User: The target is a DUF302 domain-containing protein from Actinomycetota, possibly just one domain of it. What site does my 72-residue minibinder cover?

Target: MAFYKTVQKSLDDTRTAITESLKNSGFGILTEIDVSATIKSKIGVERDPLIILGACNPRLANDALNKDIGFALLMPCNVVLSEDGDGTKISIIDPHDLINDAEMQPLADEAAGLLKTALDKTE

Starting binder: SSPEDELVEYLIERLIEIFEEAYEETENPGLKEYFRDQIEYLKDALENGDLDLEEFLLKNSAFSNIFAKFFN

Modelled complex:
């Protein structure tokens, strides 16, 4: 499952807005992938704009890594920006879909809450 | 099969290999279950032709990471 919202902003303006909201929730942007530019450059195919931001809350990430280094494969949390009519659809992975470990559920709850707050505050 | 679909198939196959190795390496039961479930999901996607690039990029940072790295 993922959290979804469409805002009435360009993709670039949405990137700026969600980045600020994520920062206020403790998530820094570690990576950015311009998917459409990459696809066009490497295999010559056109597609609609698509950007992926890799968001990380350092404390939550460290807590997960201390439980098992294998959690690194589930990081960072992806935030996807795609076109939706004249607006931009924001999609954020629900951390509960990444973490099935019963001991880790409070961490997943906290991460999901912070991500959902960031999404709710992005207009 | 489109070139984008072929790319997704290739990346899914690489991701299965990564998760199979991770499955063998981890001693955490929750992670073992996650990796096993992901491997089954990815194999089913290949079999059924469910090759939606945006969905895979969203669902798994490992997929998005190999996507970015594949083109370097």
């Amino acid at each position: 499952m993922a959290f979804y919202k469409t805002v009435q902003k360009s993709l670039d303006d949405t990137r700026t807005a969600i980045t600020e909201s994520l920062k206020n929730s403790g998530f820094g942007i570690l990576t950015e992938i311009d998917v459409s530019a990459t696809i066009k450059s490497k295999i010559g195919v056109e597609r609609d704009p698509l950007i992926i931001l890799g968001a990380c809350n350092p404390r939550l990430a460290n807590d997960a890594l201390n439980k098992d280094i294998g959690f690194a494969l589930l990081m960072p949390c992806n935030v996807v920006l795609s076109e939706d009519g004249d607006g931009t659809k924001i999609s954020i992975i629900d951390p509960h879909d990444l973490i099935n470990d019963a001991e880790m559920q409070p961490l997943a709850d906290e991460a999901a809450g912070l991500l959902k707050t960031a999404l709710d505050k992005t207009e | 099969s489109s070139p984008e679909d072929e790319l997704v198939e290739y990346l899914i196959e690489r991701l299965i290999e990564i998760f199979e190795e991770a499955y063998e390496e981890t001693e955490n039961p929750g992670l073992k279950e996650y990796f096993r479930d992901q491997i089954e999901y990815l194999k089913d996607a290949l079999e059924n032709g469910d090759l939606d690039l945006e969905e895979f990029l969203l669902k798994n940072s490992a997929f998005s990471n190999i996507f970015a790295k594949f083109f370097n």

Expert: It covers a largely hydrophobic surface of helices, strands and loops, including target I33, V35, I39, L73 and L74, alongside charged R47 and D68. The structures are modelled, so read every binding effect as a prediction, not a measurement.

User: How does binding shift, if at all, with the binder mutation E33→D?

Expert: It shows no real predicted shift, so the starting design remains the parent, the best so far. Neither side chain at this helix 2 position keeps a steady contact with the target.

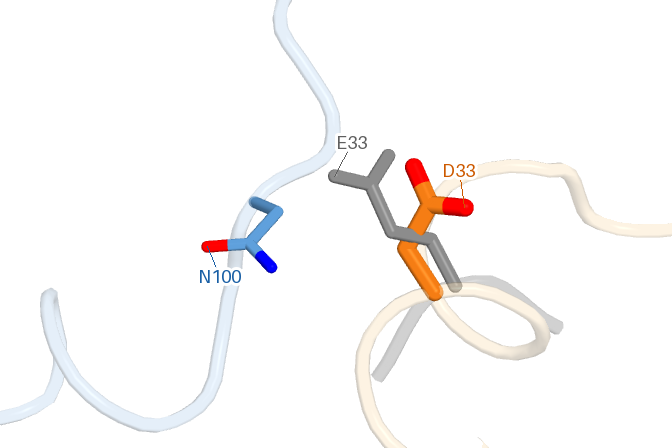
E33→D near target N100, with the old side chain gray, the new one orange and the target blue. These views use one predicted model apiece and draw its polar contacts as dashes; a bond that most other predictions lack is treated as absent in the text.

User: Does L31→Q favour or disfavour binding?

Expert: Neither, in the model, so leucine stays. In helix 2, it rests against target D68, G70 and F71. Glutamine keeps the F71 contact and hydrogen-bonds to the target backbone at L98, N100 and D101, perhaps offsetting the lost packing.

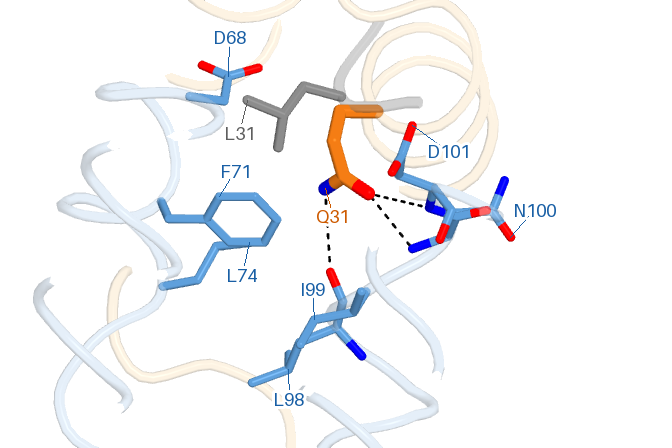
L31→Q with target D68, F71, L98, N100 and D101.

User: What if the binder takes on S61→P?

Expert: Binding is predicted to strengthen, and this candidate becomes the parent. Serine, in helix 4, hydrogen-bonds to the backbone of target L73, L74 and M75 and touches M75 and P76. Proline instead nestles against target L74, M75 and L98. Its nonpolar ring probably suits that greasy patch, and its rigidity may steady the binder.

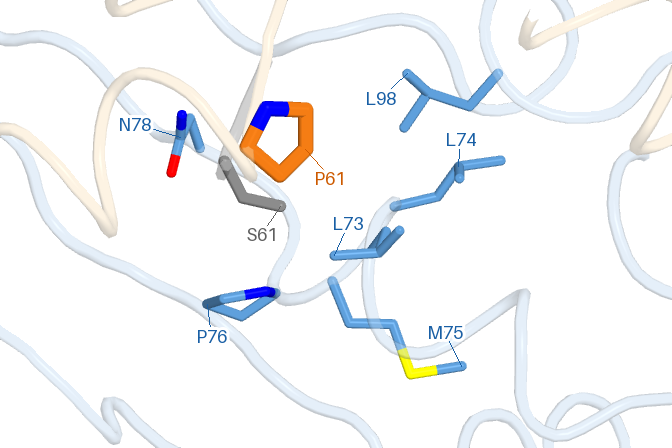
S61→P with target L73, L74, M75, P76 and L98.

User: Does F19→L tend to improve or spoil binding?

Expert: It spoils predicted binding badly, so phenylalanine stays. The ring reaches from helix 1 to target L73, whereas leucine, apparently too short, makes no lasting contact.

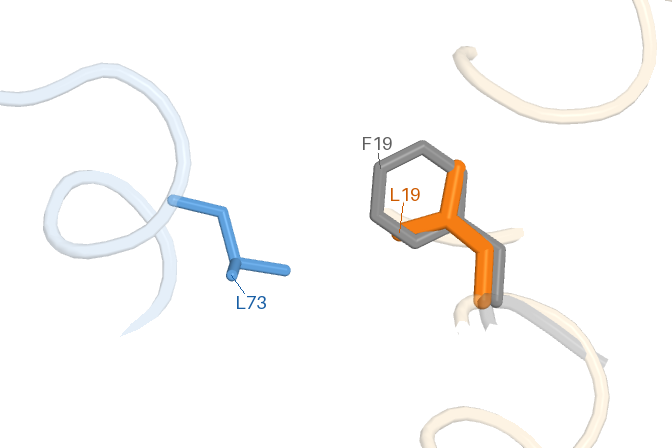
F19→L near target L73, with the old binder overlaid on the new pose.

User: How does N28→I + F67→M + A68→L affect the favourability of binding?

Expert: Computed favourability goes down, and the parent stands. Loop residue 28 trades its hydrogen bond to target D101 for packing against K67 and D101, still touching D68. In helix 4, methionine keeps target V35 and I39 but loses I33 and T38, while leucine adds target T31 to alanine's I33 contact. No single mutation can be blamed.

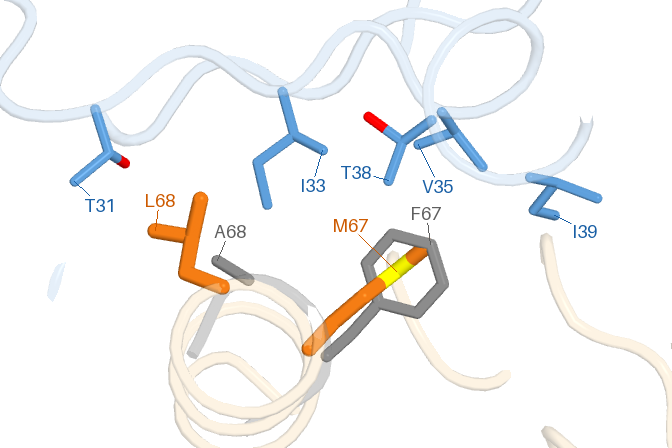
F67→M + A68→L with target T31, I33, V35, T38 and I39.

User: Would F67→H be expected to raise or lower binding?

Expert: Lower it sharply, by prediction, so it is dropped. Phenylalanine covers target I33, V35, T38 and I39, whereas this candidate cannot be placed reliably. A smaller, more polar ring probably suits that patch poorly.

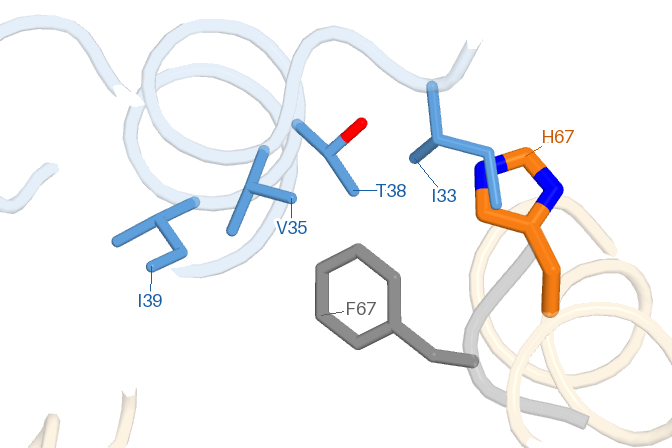
F67→H with target I33, V35, T38 and I39.

User: How does binding shift with E4→Y + E54→F + F71→Y?

Expert: Downward in the model, and none is kept. In helix 1, residue 4's salt bridge to target R47 becomes a hydrogen bond. In helix 3, residue 54 leaves target L50, V80 and S82 for V35, I39 and R47. In helix 4, residue 71 keeps target T38 but loses K42. Their individual effects are unresolved.

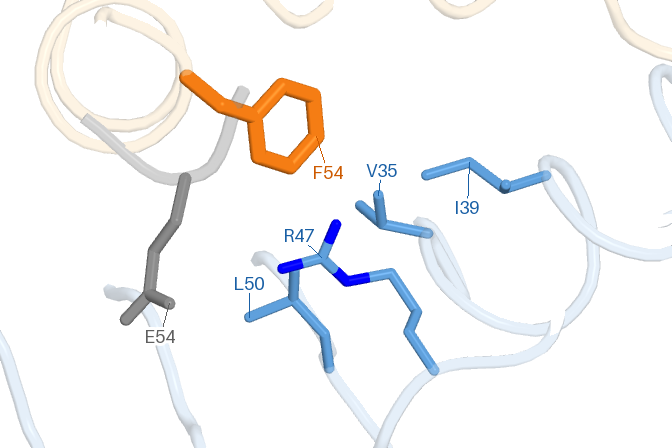
E54→F with target V35, I39, R47 and L50, the old binder overlaid on the new pose.

User: Comment on whether L31→Y favours binding.

Expert: It is predicted to disfavour it strongly, so leucine remains. Tyrosine still meets target D68, G70 and F71 but loses L74, which leucine touches in this parent. Binder I18 also loses target L73, and binder T26 its hydrogen bond to target D68, although binder N28 gains one. The bulky ring may displace its neighbours.

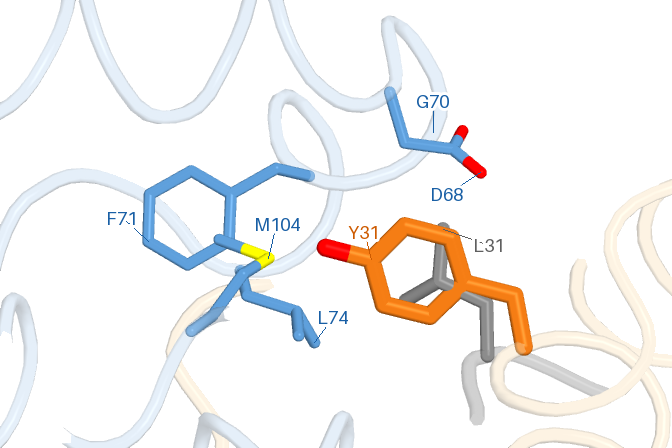
L31→Y with target D68, G70, F71 and L74.

User: How would binding respond to Y34→S?

Expert: It is expected to weaken, so tyrosine stays. Its ring, in helix 2, lies against target L74 and L98. Serine instead hydrogen-bonds to the backbone of target L98 and N100, which seemingly cannot replace that hydrophobic cover.

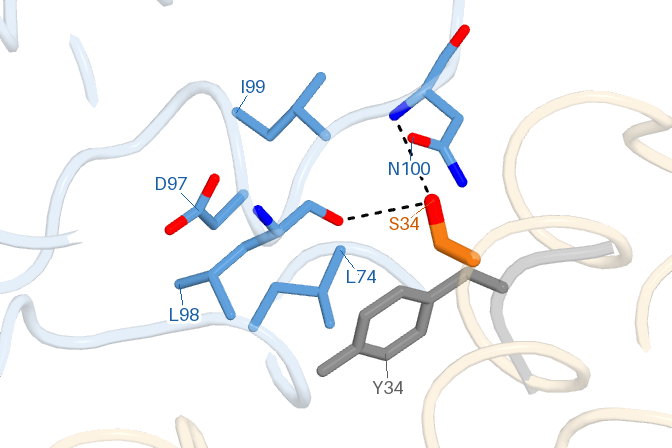
Y34→S with target L74, L98 and N100.

User: Does P61→G improve or spoil binding?

Expert: It spoils modelled binding severely and is discarded. Proline fits against target L74, M75 and L98; with glycine, no trustworthy bound arrangement emerges. Glycine presumably sacrifices both packing surface and backbone stiffness.

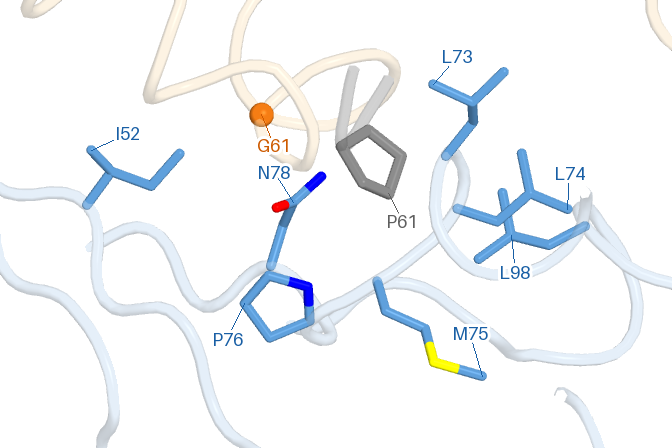
P61→G with target L74, M75 and L98.

User: What does L31→F do to the favourability of binding?

Expert: Predicted favourability goes down, leaving the parent unchanged. Both side chains touch target D68, G70, F71 and L74, so the contacts don't explain the drop.

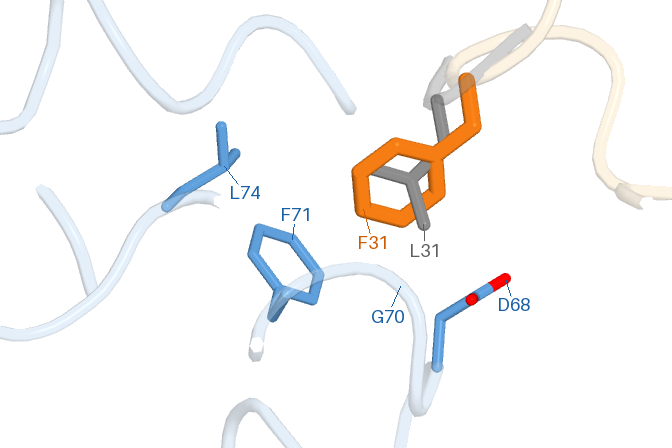
L31→F with target D68, G70, F71 and L74.

User: Relative to the parent, would E4→R raise or lower binding?

Expert: Lower it, the model suggests, so glutamate stays. Its salt bridge with target R47 gives way to two neighbouring positive charges, which probably repel. Binder E54 picks up a bridge to that arginine, apparently without making up the loss.

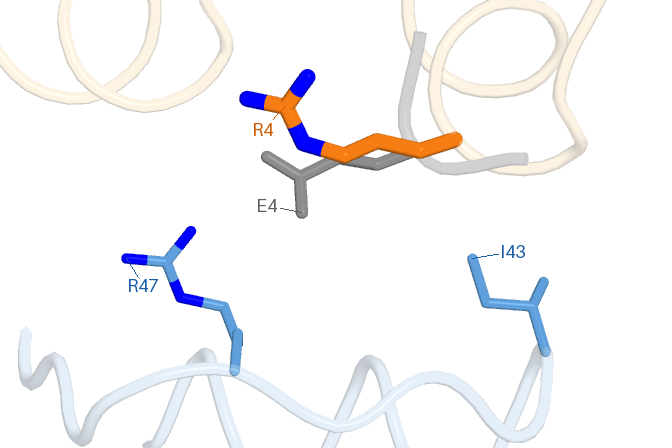
E4→R with target I43 and R47.

User: Does binding shift with L53→W + N65→W + F67→R?

Expert: It shifts far downward in the prediction, and all are dropped. In the parent, helix 3's L53 touches target I39, helix 4's N65 hydrogen-bonds to the target M75 backbone, and F67 covers its hydrophobic patch. The candidate has no dependable placement. Added bulk or buried charge could be responsible.

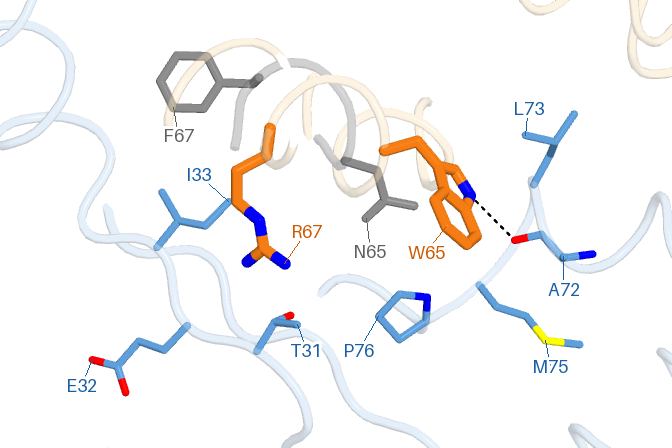
N65→W + F67→R with target T31, I33, L73 and M75.

User: Does N28→H favour or disfavour binding?

Expert: It favours predicted binding and joins P61 in the parent. This loop residue still touches target D68, adds packing against target F71, and moves its hydrogen bond from target D101 to E103. Histidine may suit this spot by combining a flat ring with hydrogen bonding.

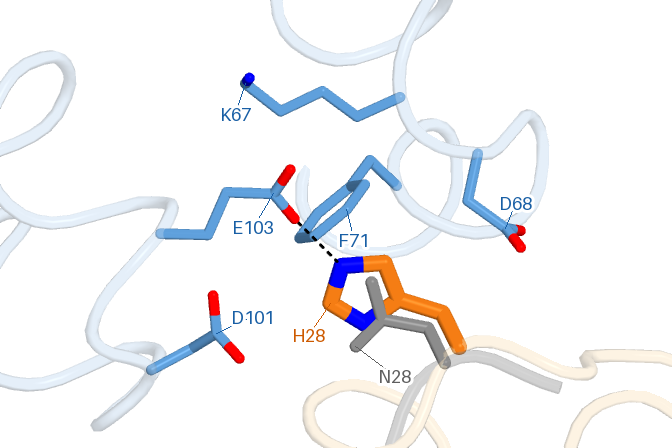
N28→H with target D68, F71, D101 and E103.

User: What if the binder takes on G30→A + F35→L + F67→A?

Expert: Binding is expected to weaken greatly, so the parent holds. In helix 2, alanine meets target D101, which glycine only grazes, while residue 35 nearly loses target L73. Residue 67 loses steady contact with its whole patch. Reduced hydrophobic burial is a plausible cause, though no mutation is isolated.

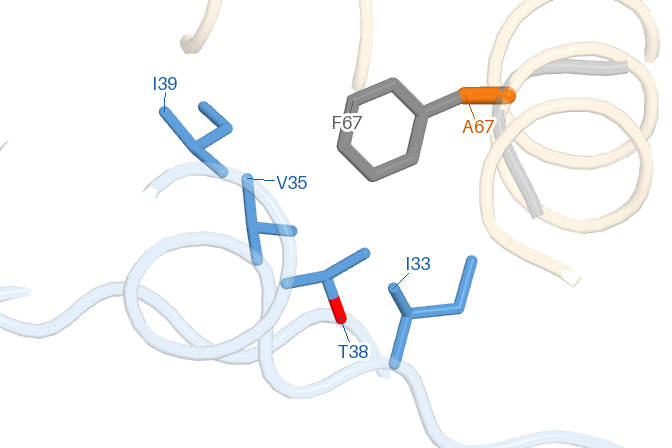
F67→A with target I33, V35, T38 and I39.

User: Does E20→K + S64→T + F71→L tend to improve or spoil binding?

Expert: It improves computed binding, and all three carry forward. Residue 20, in helix 1, has no stable target contact either way. In helix 4, threonine keeps serine's hydrogen bond to target N78 and adds packing against I52 and N78, plausibly through its extra methyl group. Residue 71 still touches target T38 and K42 but loses a backbone hydrogen bond to K42. The credit belongs to the set.

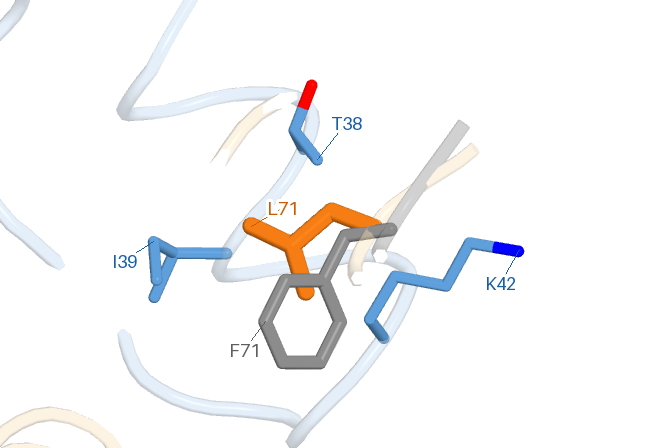
Binder F71→L with target T38, I39 and K42.

User: Which design is best overall?

Expert: The one carrying E20→K + N28→H + S61→P + S64→T + F71→L. It is predicted to bind far better than the start, with a confidently modelled interface.

Final binder: SSPEDELVEYLIERLIEIFKEAYEETEHPGLKEYFRDQIEYLKDALENGDLDLEEFLLKNPAFTNIFAKFLN

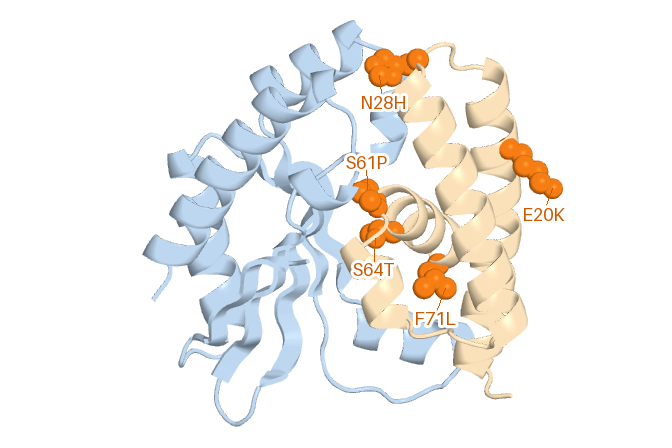
The final complex, with the target pale blue, the binder pale orange and mutated side chains as orange spheres.

User: What does this target want from a binder?

Expert: The predictions favour fitted hydrophobic packing: aromatic F19 against target L73, Y34 against target L74 and L98, rigid P61 against target L74, M75 and L98, and F67 over target I33, V35 and I39. Binder L57 and L58 also cover the target's strands, though no candidate varies them.

Among polar contacts, they favour acidic E4 opposite target R47 and a hydrogen-bonding ring, H28, beside target F71 and E103. Binder T64 and L71 are supported only together with K20.

They argue against aromatic bulk at binder position 31, where leucine or glutamine fits, against positive charge at 4 or glycine at 61, and against smaller replacements for the rings at 19, 34 and 67.